# Side-chain swaps in an antibody against a NIPSNAP family protein

The target is a NIPSNAP family protein from a Rhodospirillaceae bacterium.

Target sequence: MIIDHRTYDFHPGKMKAWIDVYEKYALPLQKKYLGNFIGFFTTEVGPINQVTFMWGFQDAGDRERRRAEMEADPGWAEFARRSSELGALKQQTDKLIRPVSFSPIQ

Starting antibody Fv, numbered sequentially along each chain: VH: QVQLQQSGPRLVRPSQTLSLTCAISGDSASLKGYIWSWIRQSPSRGLEWLGRTFLSSRWVNDYAVSVKSRITVNPDTSRNQFTLQLNSVTPEDTALYYCARRIVGEFALDIWGQGTLVTVSS VL: QSALTQPASVSGSPGQSITISCTGTSSDIGKYDAVSWYQQHPDKAPKVLLYEVTKRPSGVSSRFSGSKSGNTASLTISGLQAEDQADYHCSSNVNIPEVVFGGGTKLTVL

Predicted starting complex, target first:
């Protein structure tokens, strides 16, 4: 398994509106196409205008194929439009990570 | 109403390339917004998905592992059709070949072509 | 990798209800709602009856219904009619982009 680990930073005061748009317009599509939701987190201490969330895949090819179908869904364009209109995102960071043998997530 | 019309040779010699075409017709028929697939059917293997093409951020082609080294599926937007090429065929490739459509966002092959029986024989 | 298992044949009398099973694994049917059902009359292309376990396309009779329990999806045909005599195939879209089909079930209406 590989994990698509995403960290998004927001302009102050805009994170909640973006999370609401994500939950309504993006999450149903991600559950349909990606399938292996690991978690979605806000930061309590530290960079408080930041979310971290993760989706698991069999490998990088699996991620590419699943995301390609999701991005072709008209609902994804709707999410992208609404997300862009918010102007909330300051920075996006993405990592592909792998569990080591003693990780409880495998 | 959208219809899929298949064409191509019905007899192919071993080691040659099997080539089929699926033409899309009807009101406002378009390749965009849909997933275009090839499926074959034989008595020994039943229905078998072979590959697909569709437009995401770019045209994407995906193939079944079993034929991945020999198969090509291509869209042709100017002629409103898509094609199948299967190289290096053997008698085990003898089957009834279908093209089929799927709406992006639904896991249903909702429109199928009429089928083309292809025999691979010397 | 995963094969979907269907009974080779089923039969019923007009007016009865019948059920056709499609068994996969906990990693496919058990985990995802990606099962479809196709009806195929002799010398005809398959026709979709149900998708995403329970969804019925426009124009398909409400006599066809779908369900899933554990690793088994089911197609139920109520009020069986002579024209329901056909082959029935299940499929799964769990391993995008692949579509995996069951071996098919021949329904005979007696």
């Amino acid at each position: 398994m590989i994990i698509d680990h995403r960290t998004y930073d927001f302009h102050p005061g805009k994170m909640k509106a973006w999370i609401d748009v994500y939950e309504k317009y993006a999450l149903p599509l991600q559950k349909k196409y990606l399938g292996n939701f690991i978690g979605f987190f806000t930061t309590e201490v530290g960079p408080i205008n930041q979310v971290t969330f993760m989706w698991g895949f069999q490998d990088a090819g699996d991620r590419e194929r699943r995301r390609a179908e999701m991005e072709a869904d008209p609902g994804w364009a709707e999410f992208a439009r609404r997300s862009s209109e918010l102007g909330a995102l300051k920075q996006q960071t993405d990592k592909l990570i792998r569990p080591v043998s003693f990780s409880p997530i495998q | 109403q959208v219809q899929l019309q298949q064409s191509g040779p019905r007899l192919v010699r071993p080691s040659q390339t099997l080539s089929l075409t699926c033409a899309i017709s009807g009101d406002s028929a378009s390749l965009k917004g849909y997933i275009w697939s090839w499926i074959r059917q034989s008595p020994s293997r039943g229905l078998e998905w072979l590959g697909r093409t569709f437009l995401s951020s770019r045209w994407v082609n995906d193939y079944a592992v079993s034929v991945k080294s020999r198969i090509t599926v291509n869209p042709d937007t100017s002629r409103n059709q898509f094609t199948l090429q299967l190289n290096s065929v053997t008698p085990e490739d003898t089957a009834l070949y279908y093209c089929a459509r799927r709406i992006v966002g639904e896991f249903a092959l909702d429109i199928w072509g009429q089928g083309t029986l292809v025999t691979v024989s010397s | 990798q995963s094969a979907l298992t269907q009974p080779a044949s089923v039969s019923g009398s007009p007016g009865q209800s019948i059920t056709i099973s499609c068994t996969g694994t906990s990693s496919d049917i058990g985990k995802y709602d990606a099962v479809s059902w196709y009806q195929q009359h002799p010398d005809k292309a398959p026709k979709v009856l149900l998708y995403e376990v329970t969804k019925r396309p426009s124009g398909v009779s409400s006599r066809f219904s779908g369900s899933k329990s554990g690793n088994t999806a089911s197609l139920t045909i109520s009020g069986l009619q002579a024209e329901d005599q056909a082959d029935y195939h299940c499929s799964s879209n769990v391993n995008i982009p692949e579509v995996v089909f069951g071996g098919g079930t021949k329904l005979t209406v007696l």

Every structure and outcome here is a computed prediction, with no experimental confirmation.

## Light-chain I96T

Problem: Say whether light-chain I96T raises predicted binding.

Solution: It doesn't; binding is about flat. In CDR-L3, isoleucine rests against target Tyr33 and Arg66, while threonine touches Arg65 instead, apparently an even trade. Ile96 stays.

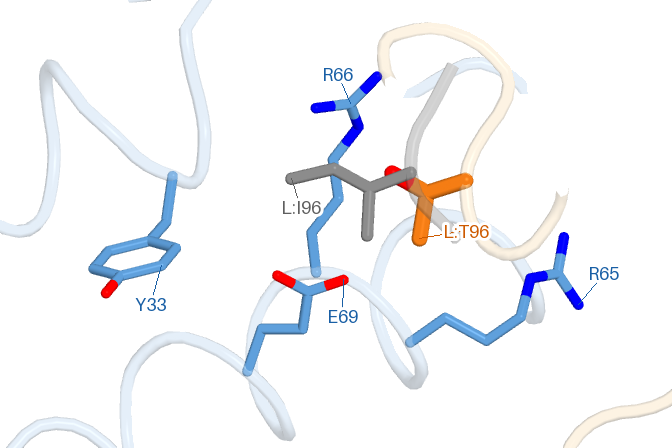
Light-chain I96T near target Tyr33, Arg65 and Arg66, with the old side chain gray, the new one orange and target residues blue. Here and below, any dashes link polar atoms that lie close in one sampled model; the text counts only contacts that most of the models share.

## Heavy-chain V104I

Problem: Does heavy-chain V104I reduce the predicted hold on the target?

Solution: No, the hold becomes firmer. Both CDR-H3 side chains meet target Ala72 and Asp73, and isoleucine's extra carbon may fill the space better, although heavy-chain Ser56 loses its packing against target Ala68. The swap joins the parent sequence, our best design so far.

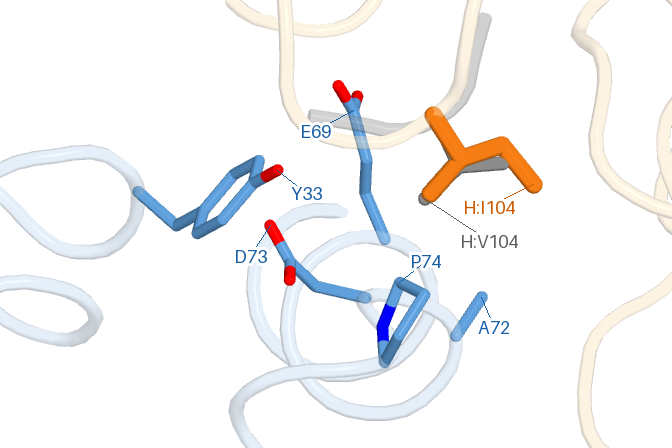
Heavy-chain V104I near target Ala72 and Asp73.

## Light-chain K31L

Problem: For predicted binding, is light-chain K31L an upgrade or a downgrade?

Solution: Neither; a sideways move. This CDR-L1 position loses its hydrogen bond and packing with target Asn36. New contacts elsewhere, with target Ala68 and Glu69, may compensate. Lys31 stays.

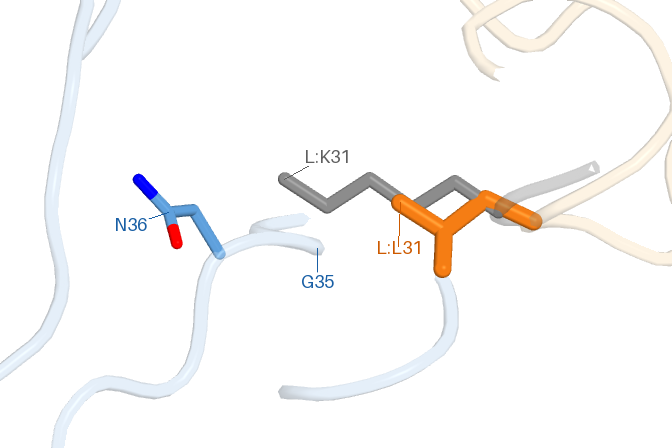
Light-chain K31L near target Gly35 and Asn36.

## Heavy-chain S56W

Problem: Should we expect the heavy-chain S56W variant to bind better or worse than the parent sequence?

Solution: Far worse. In CDR-H2, serine hydrogen-bonds to the backbone of target Ala68. The variant has no reliable modelled placement, perhaps because tryptophan cannot fit so near that backbone.

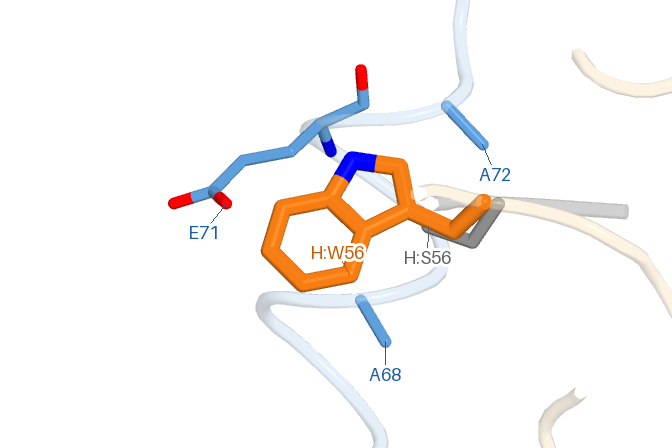
Heavy-chain S56W with target Ala68, Glu71 and Ala72.

## Heavy-chain I104W

Problem: Say whether heavy-chain I104W raises predicted binding.

Solution: It doesn't; it lowers it sharply. Isoleucine lies against target Ala72 and Asp73, whereas tryptophan leaves the complex uncertain. This site seems to welcome a little more bulk than valine, but not a double ring.

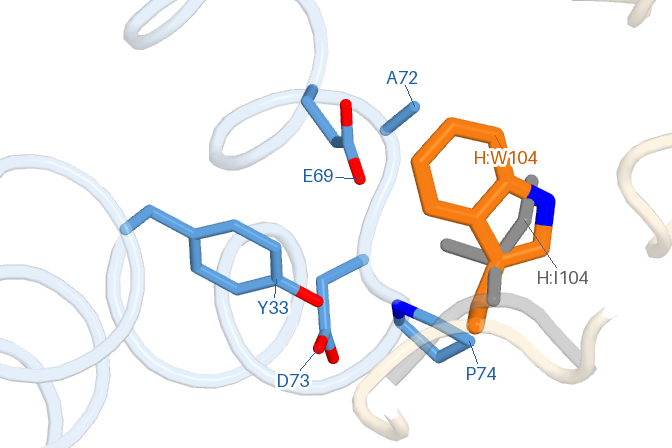
Heavy-chain I104W with target Ala72, Asp73 and Pro74.

## Heavy-chain F54V

Problem: Does heavy-chain F54V loosen the modelled hold?

Solution: Yes, greatly. This CDR-H2 ring covers target Ala68, Glu69 and Ala72 along a helix. Valine probably cannot span that patch, though there is no dependable structure to inspect.

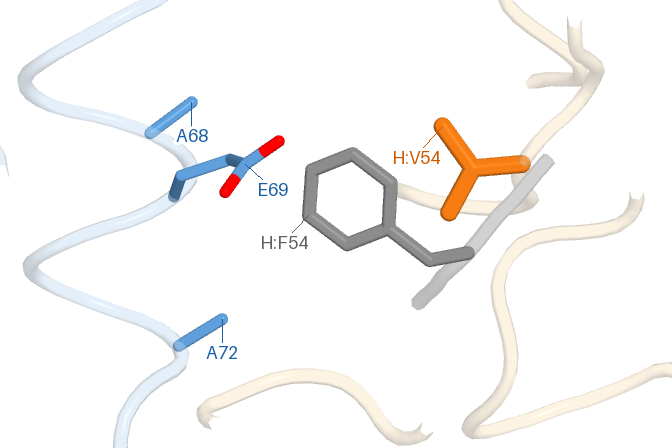
Heavy-chain F54V with target Ala68, Glu69 and Ala72.

## Light-chain K31Y

Problem: Is the light-chain K31Y variant a predicted upgrade or downgrade?

Solution: Neither. Like leucine, tyrosine gives up lysine's hold on target Asn36 and finds no lasting partner, suggesting that this contact matters little. The parent sequence stands.

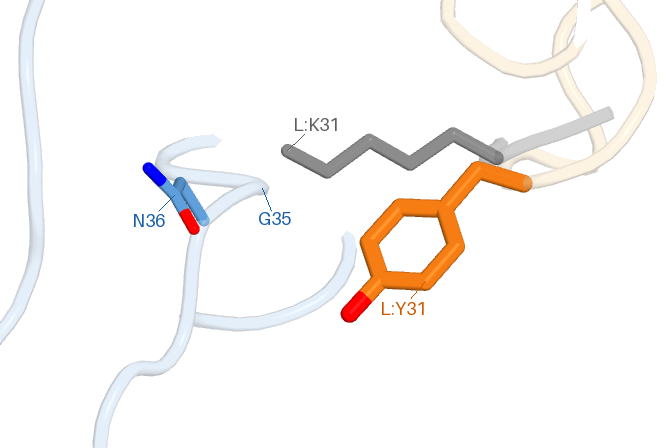
Light-chain K31Y near target Gly35 and Asn36.

## Heavy-chain I35K

Problem: Suppose you could order heavy-chain I35K. Is it expected to bind better or worse than the parent sequence?

Solution: Much worse. In CDR-H1, isoleucine touches target Glu69; with lysine, the antibody cannot be placed reliably. Glu69 already pairs with heavy-chain Arg52 and Arg102, so another positive charge may crowd and repel them.

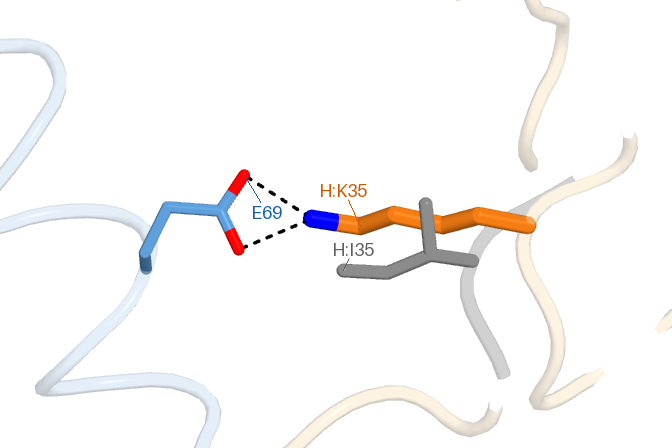
Heavy-chain I35K with target Glu69.

## Light-chain P97Y

Problem: Say whether light-chain P97Y raises computed binding.

Solution: It does. In CDR-L3, proline touches only target Arg65. Tyrosine reaches target Asp62, Arg65 and Arg66 and hydrogen-bonds to that aspartate, which plausibly explains the gain.

Neighbours adjust too. Light-chain Tyr32 leaves target Gly35 to hydrogen-bond with Arg66, while light-chain Val94 and Ile96 lose contact with that arginine and light-chain Lys31 brings a like charge near it. Tyr97 enters the parent sequence.

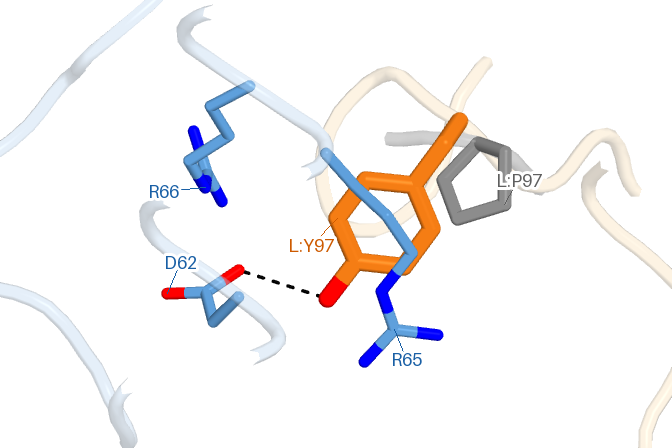
Light-chain P97Y near target Asp62, Arg65 and Arg66.

## Heavy-chain S56I

Problem: Does heavy-chain S56I weaken the predicted hold?

Solution: Yes, severely. Isoleucine still touches target Ala68 but loses the backbone hydrogen bond, and light-chain Tyr97 loses packing against target Asp62. A new salt bridge from heavy-chain Asp62 to target Arg65 does not make up the difference. Together with S56W, this suggests a need for a small hydrogen-bond donor.

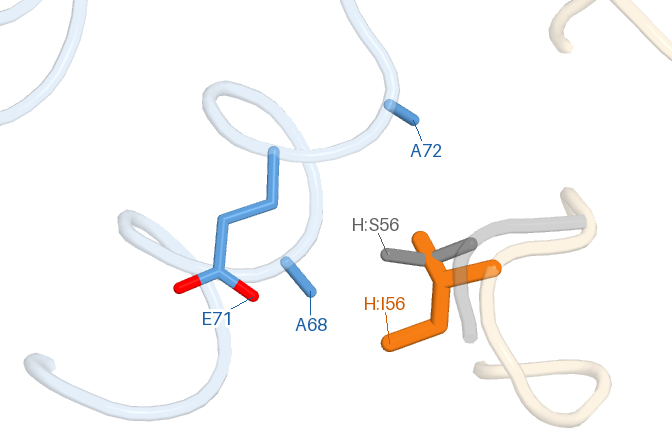
Heavy-chain S56I near target Ala68, Glu71 and Ala72.

## Light-chain I96S

Problem: For modelled binding, is light-chain I96S an upgrade or a downgrade?

Solution: A large downgrade. Serine hydrogen-bonds to target Asp62 and touches Arg66, but gives up Tyr33. Heavy-chain Phe107 also loses target Lys32 and Tyr33. That wider loss may explain why serine fares worse than threonine, although the parent sequences differ too.

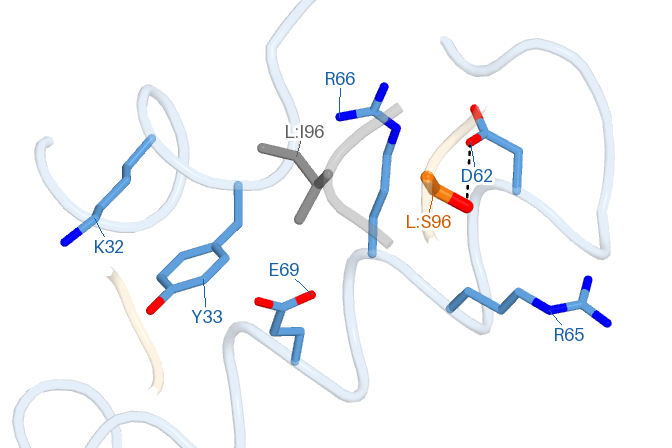
Light-chain I96S with target Lys32, Tyr33, Asp62 and Arg66.

## Heavy-chain A108G

Problem: Should we expect heavy-chain A108G to bind better or worse than the parent sequence?

Solution: Better, and the swap is carried forward. Neither residue at this CDR-H3 position steadily touches the target, so contacts do not explain the gain.

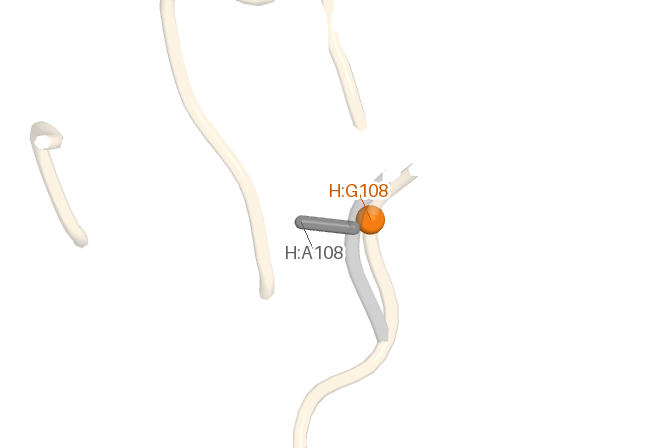
Heavy-chain A108G, with no target residue close enough to draw.

## Light-chain Y97R

Problem: Say whether light-chain Y97R raises predicted binding.

Solution: It doesn't; binding falls steeply. Arginine forms a salt bridge with target Asp62 but keeps only the Arg65 part of tyrosine's packing. Its charge also sits beside target Arg65 and Arg66, where repulsion probably adds to the cost.

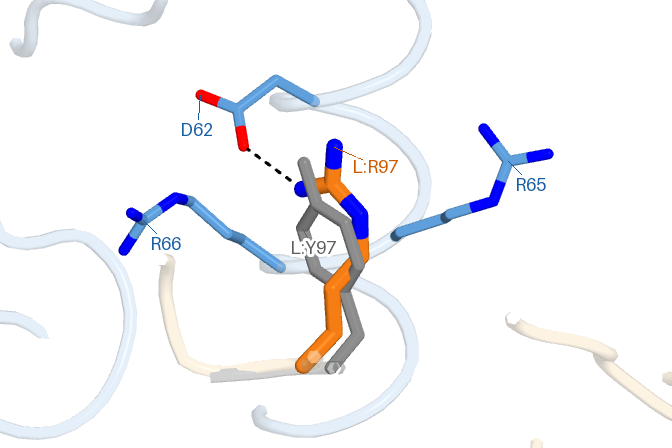
Light-chain Y97R near target Asp62, Arg65 and Arg66.

## Heavy-chain I35R

Problem: Does heavy-chain I35R reduce the computed hold?

Solution: Yes, drastically. Isoleucine's contact with target Glu69 gives way to an uncertain complex. As with lysine, a long, positive side chain seems unwelcome near the two arginines already there.

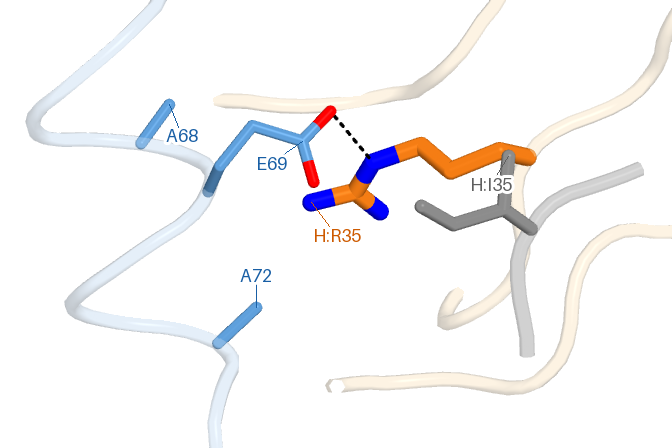
Heavy-chain I35R with target Ala68, Glu69 and Ala72.

## Heavy-chain R52Y

Problem: Is the heavy-chain R52Y variant a predicted upgrade or downgrade?

Solution: A major downgrade. This CDR-H2 arginine forms a salt bridge with target Glu69, which neutral tyrosine cannot reproduce. That is the likely cause, though the variant yields no trustworthy arrangement.

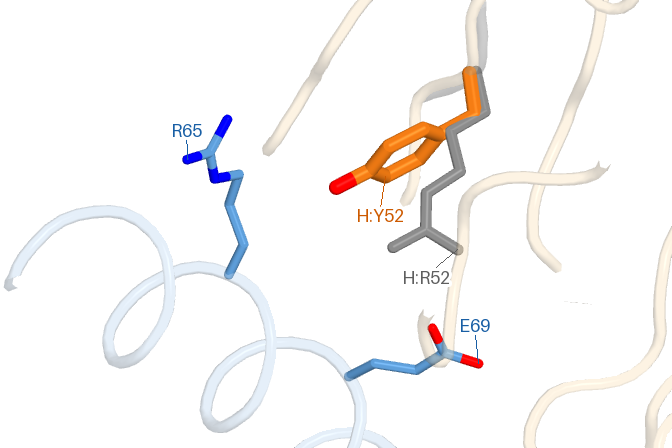
Heavy-chain R52Y laid onto the earlier design's pose, with target Arg65 and Glu69.

## Heavy-chain I35V

Problem: Suppose you could order heavy-chain I35V. Is it expected to bind better or worse than the parent sequence?

Solution: Better. Shorter than isoleucine, valine only grazes target Glu69, while the backbone of heavy-chain Gly105 gains a hydrogen bond to that glutamate. The extra room may let Glu69 settle among its partners. Val35 is kept.

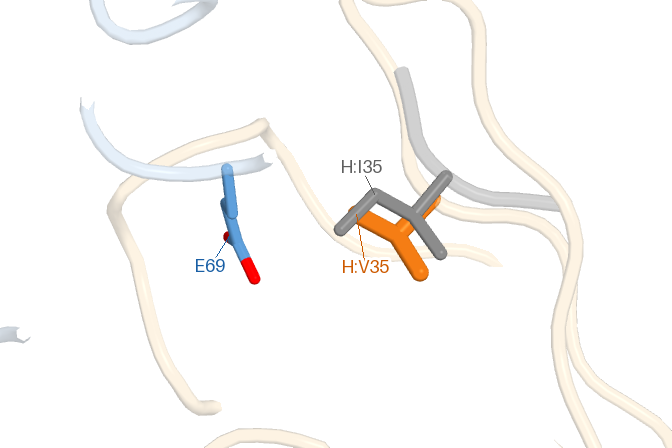
Heavy-chain I35V near target Glu69.

## Heavy-chain R102K

Problem: Say whether heavy-chain R102K raises predicted binding.

Solution: It doesn't; it lowers it. Lysine keeps this CDR-H3 salt bridge to target Glu69, but heavy-chain Gly105 loses its bond to that glutamate, and light-chain Lys31 leaves target Gly35. Arginine's broad, flat tip may organize the site in a way charge alone cannot.

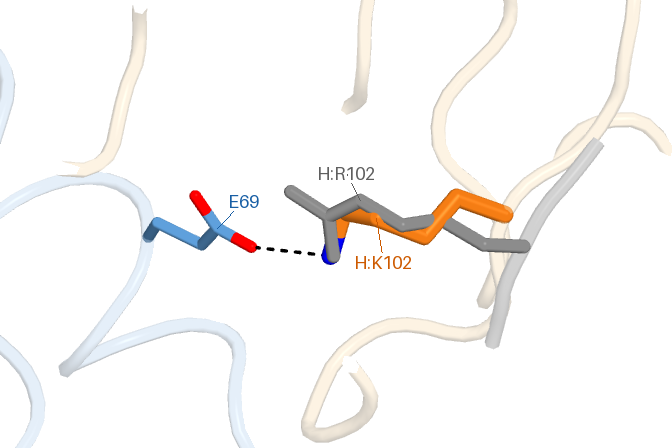
Heavy-chain R102K near target Glu69.

## What this target wants from a binder

The best design carries heavy-chain I35V, V104I and A108G with light-chain P97Y, and is predicted to bind far better than the start.

Final sequence: VH: QVQLQQSGPRLVRPSQTLSLTCAISGDSASLKGYVWSWIRQSPSRGLEWLGRTFLSSRWVNDYAVSVKSRITVNPDTSRNQFTLQLNSVTPEDTALYYCARRIIGEFGLDIWGQGTLVTVSS VL: QSALTQPASVSGSPGQSITISCTGTSSDIGKYDAVSWYQQHPDKAPKVLLYEVTKRPSGVSSRFSGSKSGNTASLTISGLQAEDQADYHCSSNVNIYEVVFGGGTKLTVL

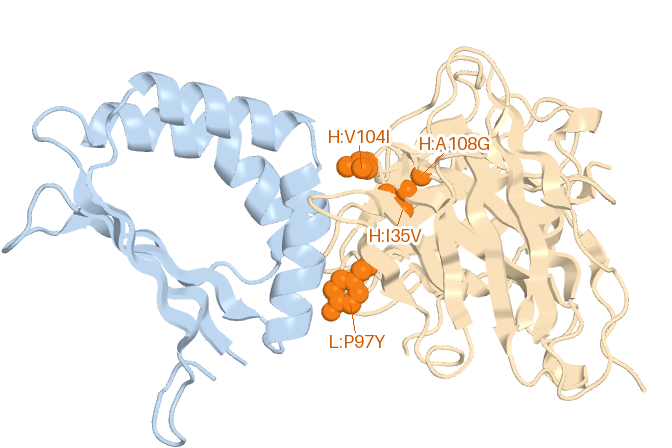
The whole final complex, target pale blue and binder pale orange, with side chains that differ from the start as orange spheres.

The predictions favor surrounding target Glu69 with heavy-chain Arg52, Arg102 and the Gly105 backbone, with a small, neutral Val35 alongside. Across target Ala68 to Asp73, they favor three heavy-chain shapes: a ring at 54, a small hydrogen-bond donor at 56 and a medium, branched side chain at 104. Glycine is preferred at heavy-chain 108, for unclear reasons.

Target Asp62, Arg65 and Arg66 suit a neutral, hydrogen-bonding ring at light-chain 97. Target Tyr33 is covered by nonpolar heavy-chain Phe107 and light-chain Ile96, while target Lys32 pairs with light-chain Glu52. Light-chain 31 appears tolerant.

The predictions disfavor positive charge at heavy-chain 35 or light-chain 97, even with an acidic partner nearby. They also argue against serine at light-chain 96 and, on the heavy chain, against bulk at 56, tryptophan at 104, shrinking Phe54 or replacing either arginine that holds target Glu69.